Nanobody substitutions against an iron chaperone from Ruoffia tabacinasalis

Target, the iron chaperone (possibly a single domain of it): METFEEYLNTMGDPEHKEKLTEILVWVKEHYPNLNTRIAWNQPMFTNEGTYIIGFSHSKGHISLAPEVKPIKEFKEEIEALGLSHTNNIIRIKWTDPTPFSLIDTLIKYNLEDKAGYTKFWR

Starting nanobody binder, numbered sequentially along the chain: QVQLVESGGGLVQAGGSLRLSCVVSGSIEGIHLMGWYRQAPGKQRELVAAISSKGITYYVDSVKGRFTISKDNAKKTVYLQMNSLKPEDTADYFCNLEYVLNPRSQVWGQGTQVTVSS

Here is the predicted structure of the unmutated complex.
């Protein structure tokens, strides 16, 4: 699996596919300087080789993976939006409105906090 | 199938202006981003400016306030207005179309040279 299109084509539910497609396109349109790749069979965005944010899905939700540090930093904002999370992922139910402002905040945070990073992970 | 033709490059003195054009031949269905990259000798190609199908713009910090990207959908043309040019803007400038879901389908032009003399 090498492209976002190939990943999205594995999804059986067309409404779920459309929701995740919208998010992936939105990120690239707003951050065209980010590179796209598939790693561990998941869509990811990187900046100069360092991981910025990734996406995956399950039956019930989209998983948003910005690394541990931003989840800790924005925990109150995540919970105020009614989104559940672990230490590593934020869950967006298929019926939730897409939290584009949170996604934007997480990307901006990682771009600033990882400025000059050369390693893939924190 | 889709081809890009850049024009408008040339030699200009520092402080001058140039307008680059990129004419798209063929279908632009499915394109999410149109943009300009540049490459100076011995350097890697860098994104300079981009415009989405929805009109969202991006500029690299070194050109903000000096360069403006725009498009004319009827003419299938993307423009880069370059004002207050500096010697460090000297490079080959390339037009690019990107299909975000399949970036291997990107289309590049052949480039147009911009040379800024002191």
């Amino acid at each position: 699996m090498e492209t976002f299109e190939e990943y999205l084509n594995t999804m059986g539910d067309p409404e779920h596919k459309e929701k995740l497609t919208e998010i992936l396109v939105w990120v690239k349109e707003h951050y065209p300087n980010l590179n796209t790749r598939i790693a561990w069979n998941q869509p990811m965005f990187t900046n100069e080789g360092t991981y910025i944010i990734g996406f995956s899905h399950s039956k019930g939700h989209i998983s948003l993976a910005p690394e541990v540090k931003p989840i800790k930093e924005f925990k109150e904002e995540i919970e105020a939006l009614g989104l559940s999370h672990t230490n590593n992922i934020i869950r967006i139910k298929w019926t939730d409105p897409t939290p584009f402002s949170l996604i934007d905040t997480l990307i901006k945070y990682n771009l600033e906090d990882k400025a000059g990073y050369t390693k893939f992970w924190r | 199938q889709v081809q890009l033709v850049e024009s408008g490059g040339g030699l200009v003195q520092a402080g001058g202006s140039l307008r680059l054009s990129c004419v798209v031949s063929g279908s632009i269905e499915g394109i999410h981003l149109m943009g300009w990259y540049r490459q100076a000798p011995g350097k890697q190609r860098e994104l300079v400016a981009a415009i989405s199908s929805k009109g969202i713009t991006y500029y690299v910090d070194s050109v903000k306030g000096r360069f403006t990207i725009s498009k004319d959908n009827a003419k299938k043309t993307v423009y880069l207005q370059m004002n207050s040019l500096k010697p460090e803007d000297t490079a080959d400038y390339f037009c690019n179309l990107e299909y975000v879901l399949n970036p291997r389908s990107q289309v590049w032009g052949q480039g147009t040279q911009v040379t800024v003399s002191s």

All structures and effects on binding were computed predictions, and none was measured.

The first mutant combined Tyr58Asn in CDR2 with Arg104Lys in CDR3. Tyr58 had rested against target Pro32 and Asn33, while Arg104 lay along target Glu2 and formed a salt bridge with it. The verdict was a predicted loss. Asn58 hydrogen-bonded to the backbone of target Glu29 but left Asn33, Lys104 kept only the salt bridge, and binder Leu33 lost target Pro32. The new hydrogen bond probably could not repay the lost packing. The starting design remained the template, the best design so far and the basis for the next mutant.

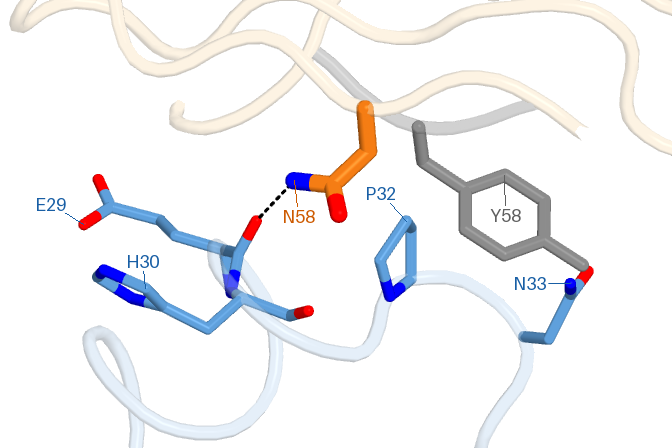
Tyr58Asn near target Glu29, His30, Pro32 and Asn33, with the old side chain gray, the new one orange and target residues blue. Here and below, any dashes link polar atoms that lie close in one sampled model; the text follows the consensus of the predictions, so the two can differ.

Asn102Lys changed a CDR3 residue that had only grazed target Thr3 and Glu5. It greatly weakened the predicted interaction. Lys102 gained packing and a salt bridge with target Glu5, and binder Pro103 settled against target Thr3 and Thr36, while binder Arg104 lost its packing with target Glu2. These contacts did not explain so large a loss.

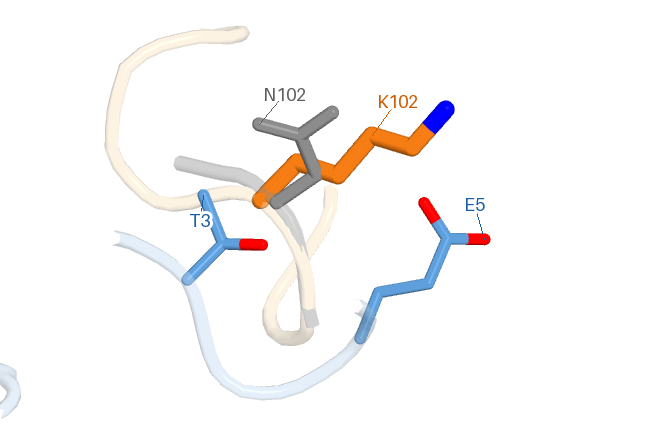
Asn102Lys beside target Thr3 and Glu5.

Tyr58Met and Arg104Ile replaced the ring over target Pro32 and Asn33 and the charged partner of target Glu2. The result was a much worse predicted binder, with no reliable placement on the target. Methionine lacks a flat ring and isoleucine cannot form a salt bridge, so either could have been responsible.

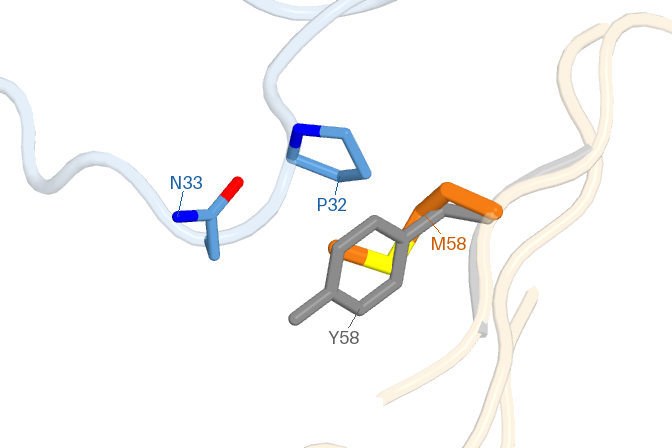
Tyr58Met laid onto the template's pose, near target Pro32 and Asn33.

Ile56Val shortened a CDR2 side chain touching target His30, and Ser105Asp charged a CDR3 position with no consistent target contact. The modelled complex was far less stable, and its arrangement was uncertain. Valine may have covered the histidine less well, or the aspartate may have been unwelcome near the target's acidic N-terminal stretch.

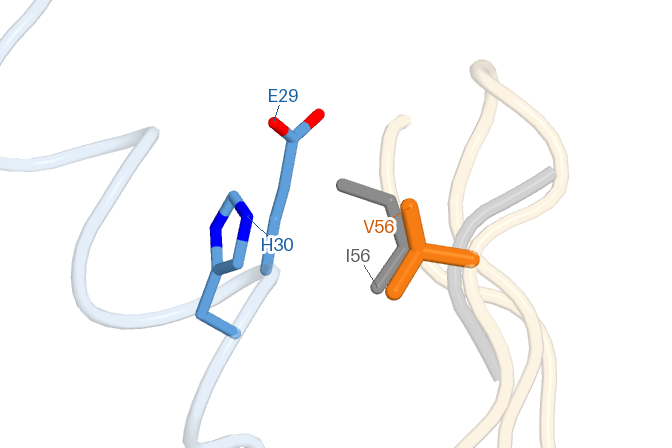
Ile56Val laid onto the template's pose, near target Glu29 and His30.

Lys54Tyr removed the CDR2 lysine that formed a salt bridge with target Glu29, and Asn102Gln lengthened the residue skimming target Thr3 and Glu5. The predictions suggested that this mutant might well bind far less avidly. No dependable pose emerged. Losing the charge opposite Glu29 was a plausible cause, but position 102 had already proved sensitive on its own.

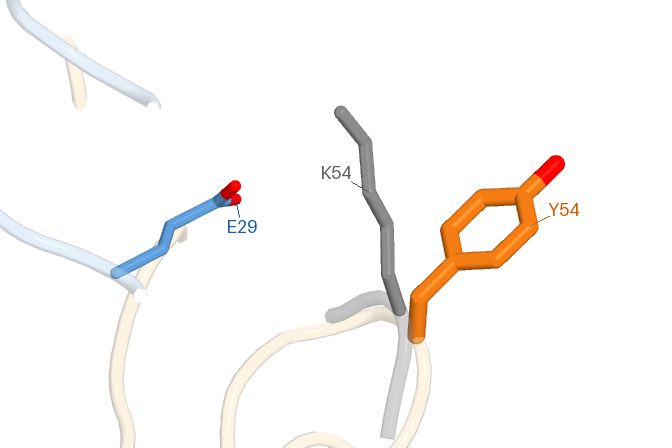
Lys54Tyr laid onto the template's pose, opposite target Glu29.

Ile56Phe and Arg104Tyr put aromatic rings at the positions facing target His30 and Glu2. Predicted affinity fell sharply. Phe56 still touched target His30, but Tyr104 met target Thr3 instead of Glu2, and binder Lys54 lost its salt bridge with target Glu29. The broken charge pairs probably outweighed whatever packing the rings offered.

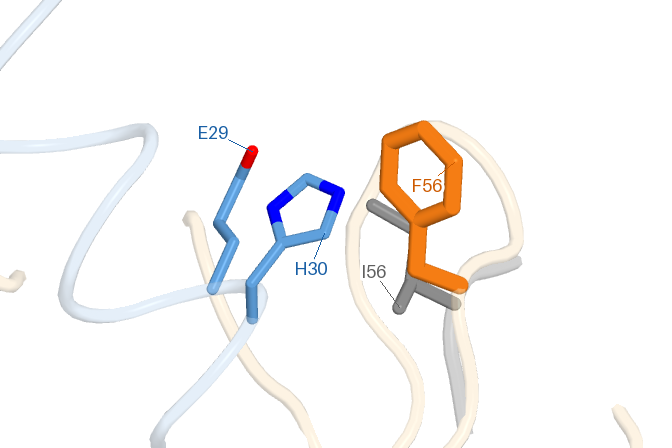
Ile56Phe beside target Glu29 and His30.

Next came Ile56His, opposite target His30, with Asn102Asp, at the edge of target Thr3 and Glu5. The verdict was a large predicted loss. No trustworthy contacts could be assigned. Histidine made a hydrophobic position polar, and aspartate could have repelled target Glu5, but the two effects were not separable.

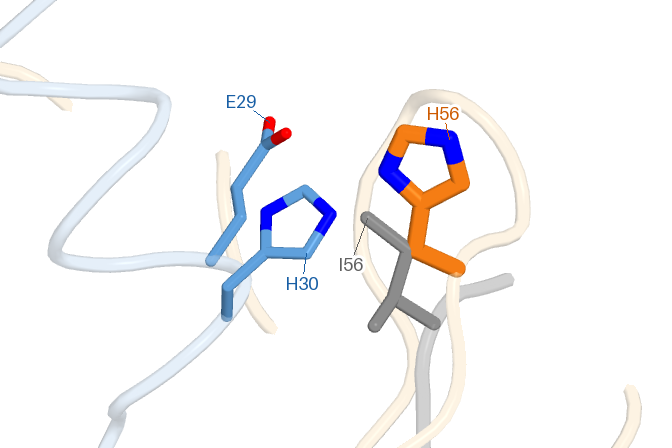
Ile56His beside target Glu29 and His30.

Leu33Lys altered a CDR1 residue nestled against target Lys28 and Pro32. This substitution alone severely weakened the predicted interaction and left the binding pose unresolved. A positive charge likely fitted poorly between the target's own lysine and a nonpolar proline ring. The template was still the starting design.

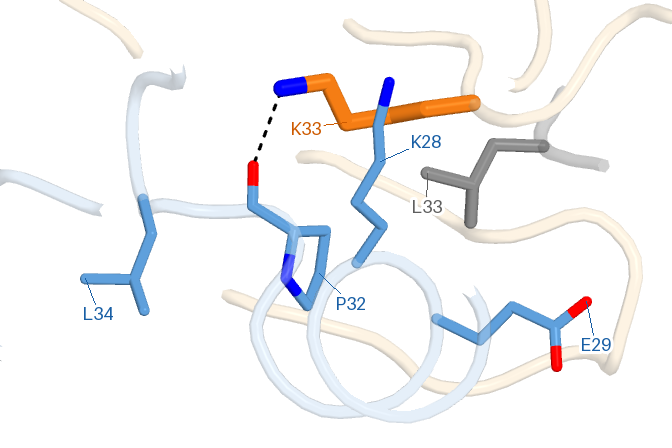
Leu33Lys among target Lys28, Glu29, Pro32 and Leu34.

Lys54Arg exchanged the partner of Glu29, on a target helix, for another basic residue. It gave a better predicted binder. Arg54 kept the salt bridge, and nearby binder Ser52 gained a hydrogen bond to the same glutamate. Arginine's broad guanidinium group may have held the carboxylate where both residues could engage it. This mutant became the template.

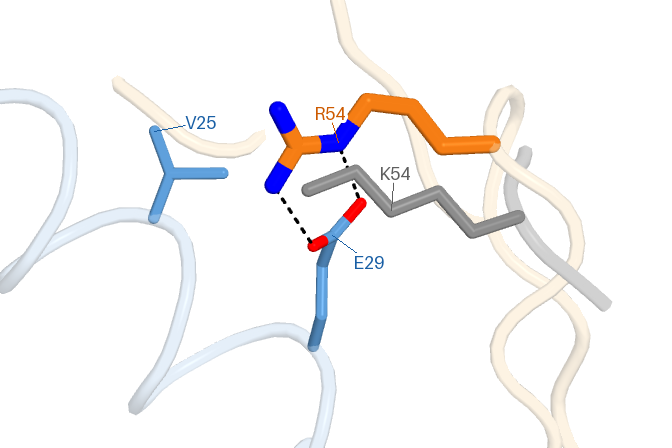
Lys54Arg near target Val25 and Glu29.

Arg54Val and Tyr58Asp replaced that arginine and the tyrosine covering target Pro32 and Asn33. The complex was predicted to be much less stable, with no convincing pose. Target Glu29 was deprived of its counter-charge while an acid took the place of an aromatic surface, and either change could have been costly.

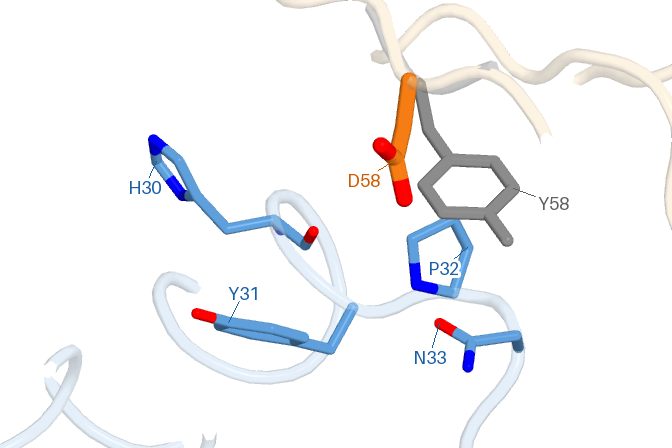
Tyr58Asp laid onto the template's pose, near target His30, Tyr31, Pro32 and Asn33.

Val100Ile and Pro103Ala both fell in CDR3, where Val100 leaned on target Val25 and Lys28 and Pro103 just brushed target Thr36. By the predictions, this mutant might well bind more avidly. Ile100 kept the same partners, and Ala103 stayed peripheral. The extra carbon may have fitted more snugly against the target helix, or removing the proline may have relaxed the loop. Both substitutions were carried into the template.

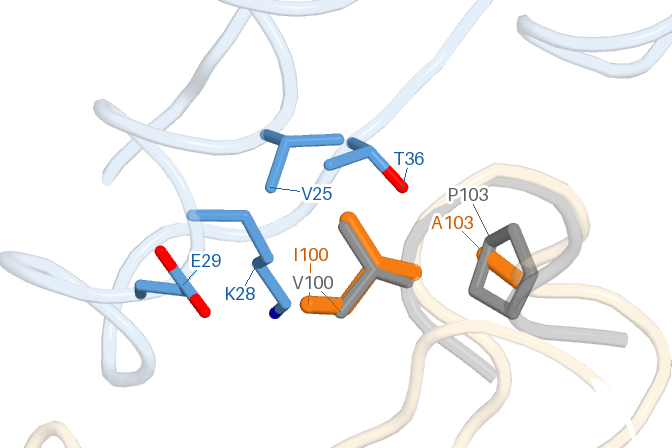
Val100Ile and Pro103Ala with target Val25, Lys28, Glu29 and Thr36.

In CDR1, Ile31Pro changed a residue touching target Val25, and Leu33Val shortened the one against target Lys28 and Pro32. Predicted affinity rose. Pro31 stayed against Val25, Val33 made only glancing contact with its partners, and binder Asn102 now rested on target Thr3. Proline may have steadied the loop, though neither substitution was tested alone. Close packing at position 33 appeared dispensable, which suggested that the earlier lysine had suffered from its charge or length. This mutant became the template.

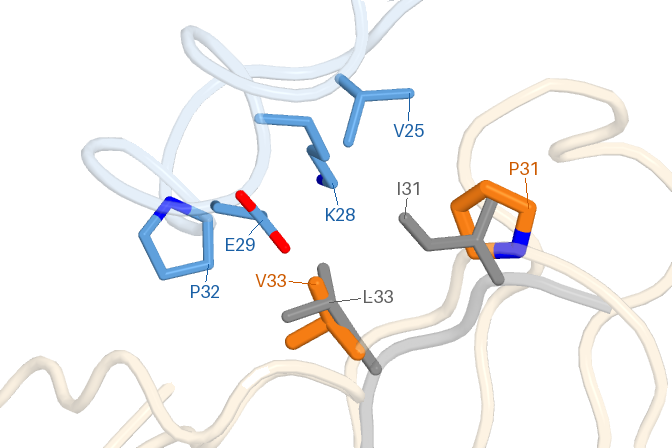
Ile31Pro and Leu33Val with target Val25, Lys28, Glu29 and Pro32.

Tyr58Asn was tried again, now with Ile100Gly, at the positions covering target Pro32 and Asn33 and target Val25 and Lys28, respectively. The verdict was a heavy predicted loss. The binder had no well-defined position on the target. The mutant probably gave up packing at both patches, and glycine may also have loosened CDR3.

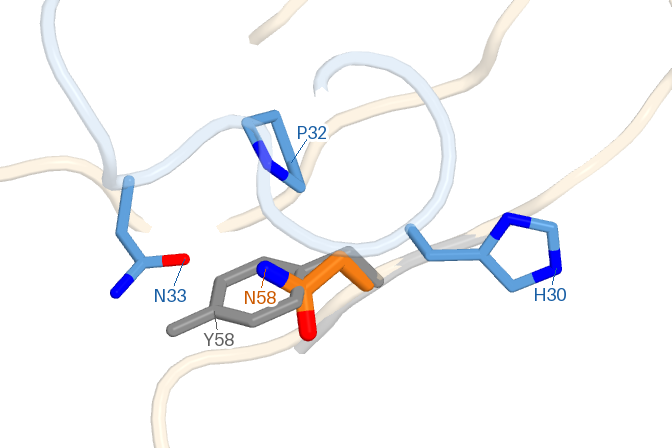
Tyr58Asn laid onto the template's pose, near target His30, Pro32 and Asn33.

Ser52His and Ser53Asn enlarged neighboring CDR2 residues. Ser52 had sat against target Glu29 and hydrogen-bonded to it, whereas Ser53 had scarcely reached it. The pair markedly weakened the predicted interaction. His52 touched the glutamate without the hydrogen bond, Asn53 remained marginal, and binder Ile56 lost its own contact with Glu29. The space around this glutamate seemed to suit small side chains.

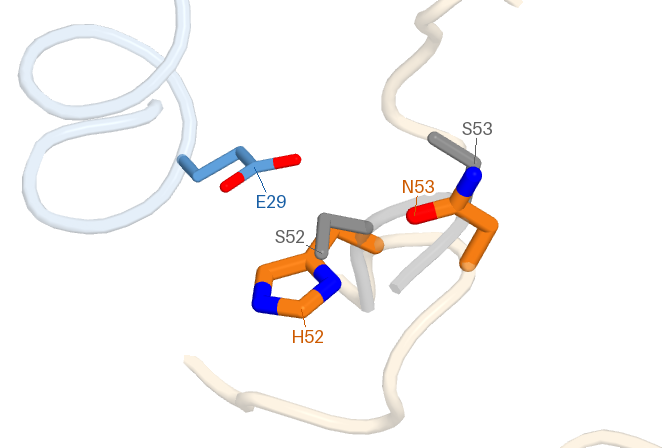
Ser52His and Ser53Asn around target Glu29.

Ile100Ala trimmed the side chain against target Val25 and Lys28, and Leu101Met changed its CDR3 neighbor. Leu101 had fitted among target Phe4, Glu5, Leu8, Thr21 and Val25, with backbone-to-backbone hydrogen bonds to Phe4 and Glu5. The mutant was a worse predicted binder. Met101 kept those bonds and traded target Thr21 for Leu24, and binder Glu98 gained packing with target Lys28, but Ala100 no longer reached target Val25. Thinner coverage of that valine was a likely cause, though methionine's flexibility could also have contributed.

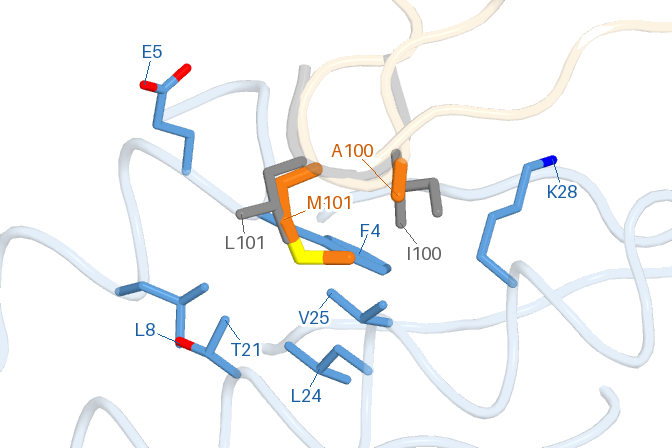
Ile100Ala and Leu101Met among target Phe4, Glu5, Leu8, Thr21, Leu24, Val25 and Lys28.

Ser52Asn replaced the serine hydrogen-bonded to target Glu29, and Glu98Gln neutralized the CDR3 residue that formed a salt bridge with target Lys28. The modelled complex was far less stable. Asn52 bonded to the backbone of target Glu29, and Gln98 hardly met target Lys28. Binder Arg54 and Ile56 both lost hold of Glu29, and binder framework residue Leu47 lost target Pro32. Breaking the salt bridges to adjacent residues of the target helix probably explained much of the decline.

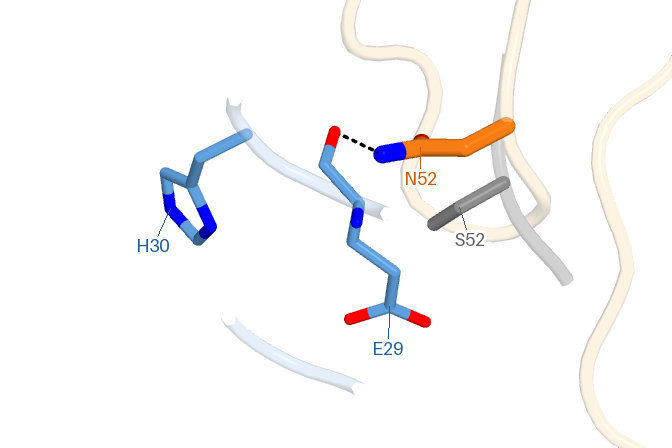
Ser52Asn beside target Glu29 and His30.

Pro31Tyr and Leu101Phe introduced aromatic rings against target Val25 and in the pocket lined by target Phe4, Leu8 and Thr21. The predictions indicated that this mutant might well bind less avidly. Both residues kept their partners, the backbone hydrogen bonds at position 101 survived, and binder Arg54 added packing with target Glu29. The contacts did not account for the loss, although crowding or a less rigid CDR1 was possible.

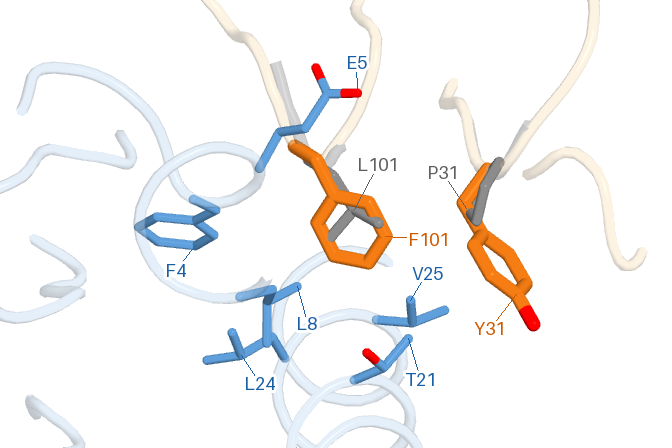
Pro31Tyr and Leu101Phe among target Phe4, Glu5, Leu8, Thr21, Leu24 and Val25.

The best design overall carried Ile31Pro, Leu33Val, Lys54Arg, Val100Ile and Pro103Ala. It was predicted to bind far better than the starting nanobody, and its interface was modelled with confidence.

Final binder: QVQLVESGGGLVQAGGSLRLSCVVSGSIEGPHVMGWYRQAPGKQRELVAAISSRGITYYVDSVKGRFTISKDNAKKTVYLQMNSLKPEDTADYFCNLEYILNARSQVWGQGTQVTVSS

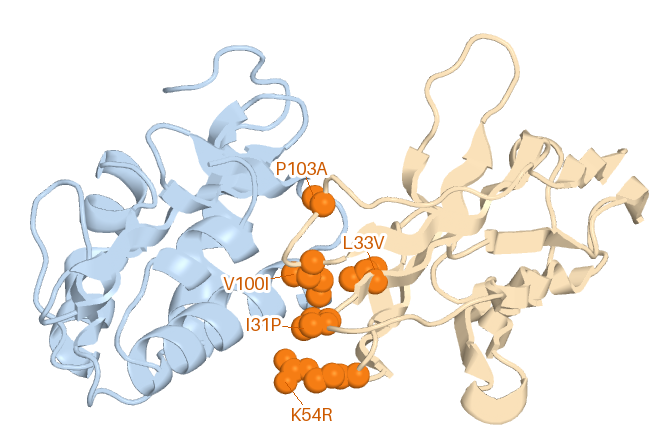
The final complex, with the target pale blue, the binder pale orange and side chains that differ from the start as orange spheres.

Against this target, the predictions favored a hydrophobic core flanked by matched charges. In the core, binder Leu101 sat among target Phe4, Leu8, Thr21 and Val25 and bonded to the backbone of Phe4 and Glu5, while binder Ile100 and Pro31 also covered Val25. The charges were binder Arg54 opposite target Glu29, Glu98 opposite target Lys28, and Arg104 opposite target Glu2. Around target Glu29 and His30, the favored binder residues were a small hydrogen-bonding serine at 52 and isoleucine at 56. The target loop at Pro32 and Asn33 was best served by binder Tyr58, supported by Leu47 and Ala50.

The predictions disfavored lysine at binder position 33, where a small nonpolar residue sufficed, and every replacement tried for Asn102, even one that added a salt bridge. They also went against mutants that removed a paired charge or the Tyr58 ring, enlarged Ser52, shrank position 100, or put rings at positions 31 and 101. Most of these preferences were inferred from paired substitutions, and only Lys54Arg, Leu33Lys and Asn102Lys were assessed alone.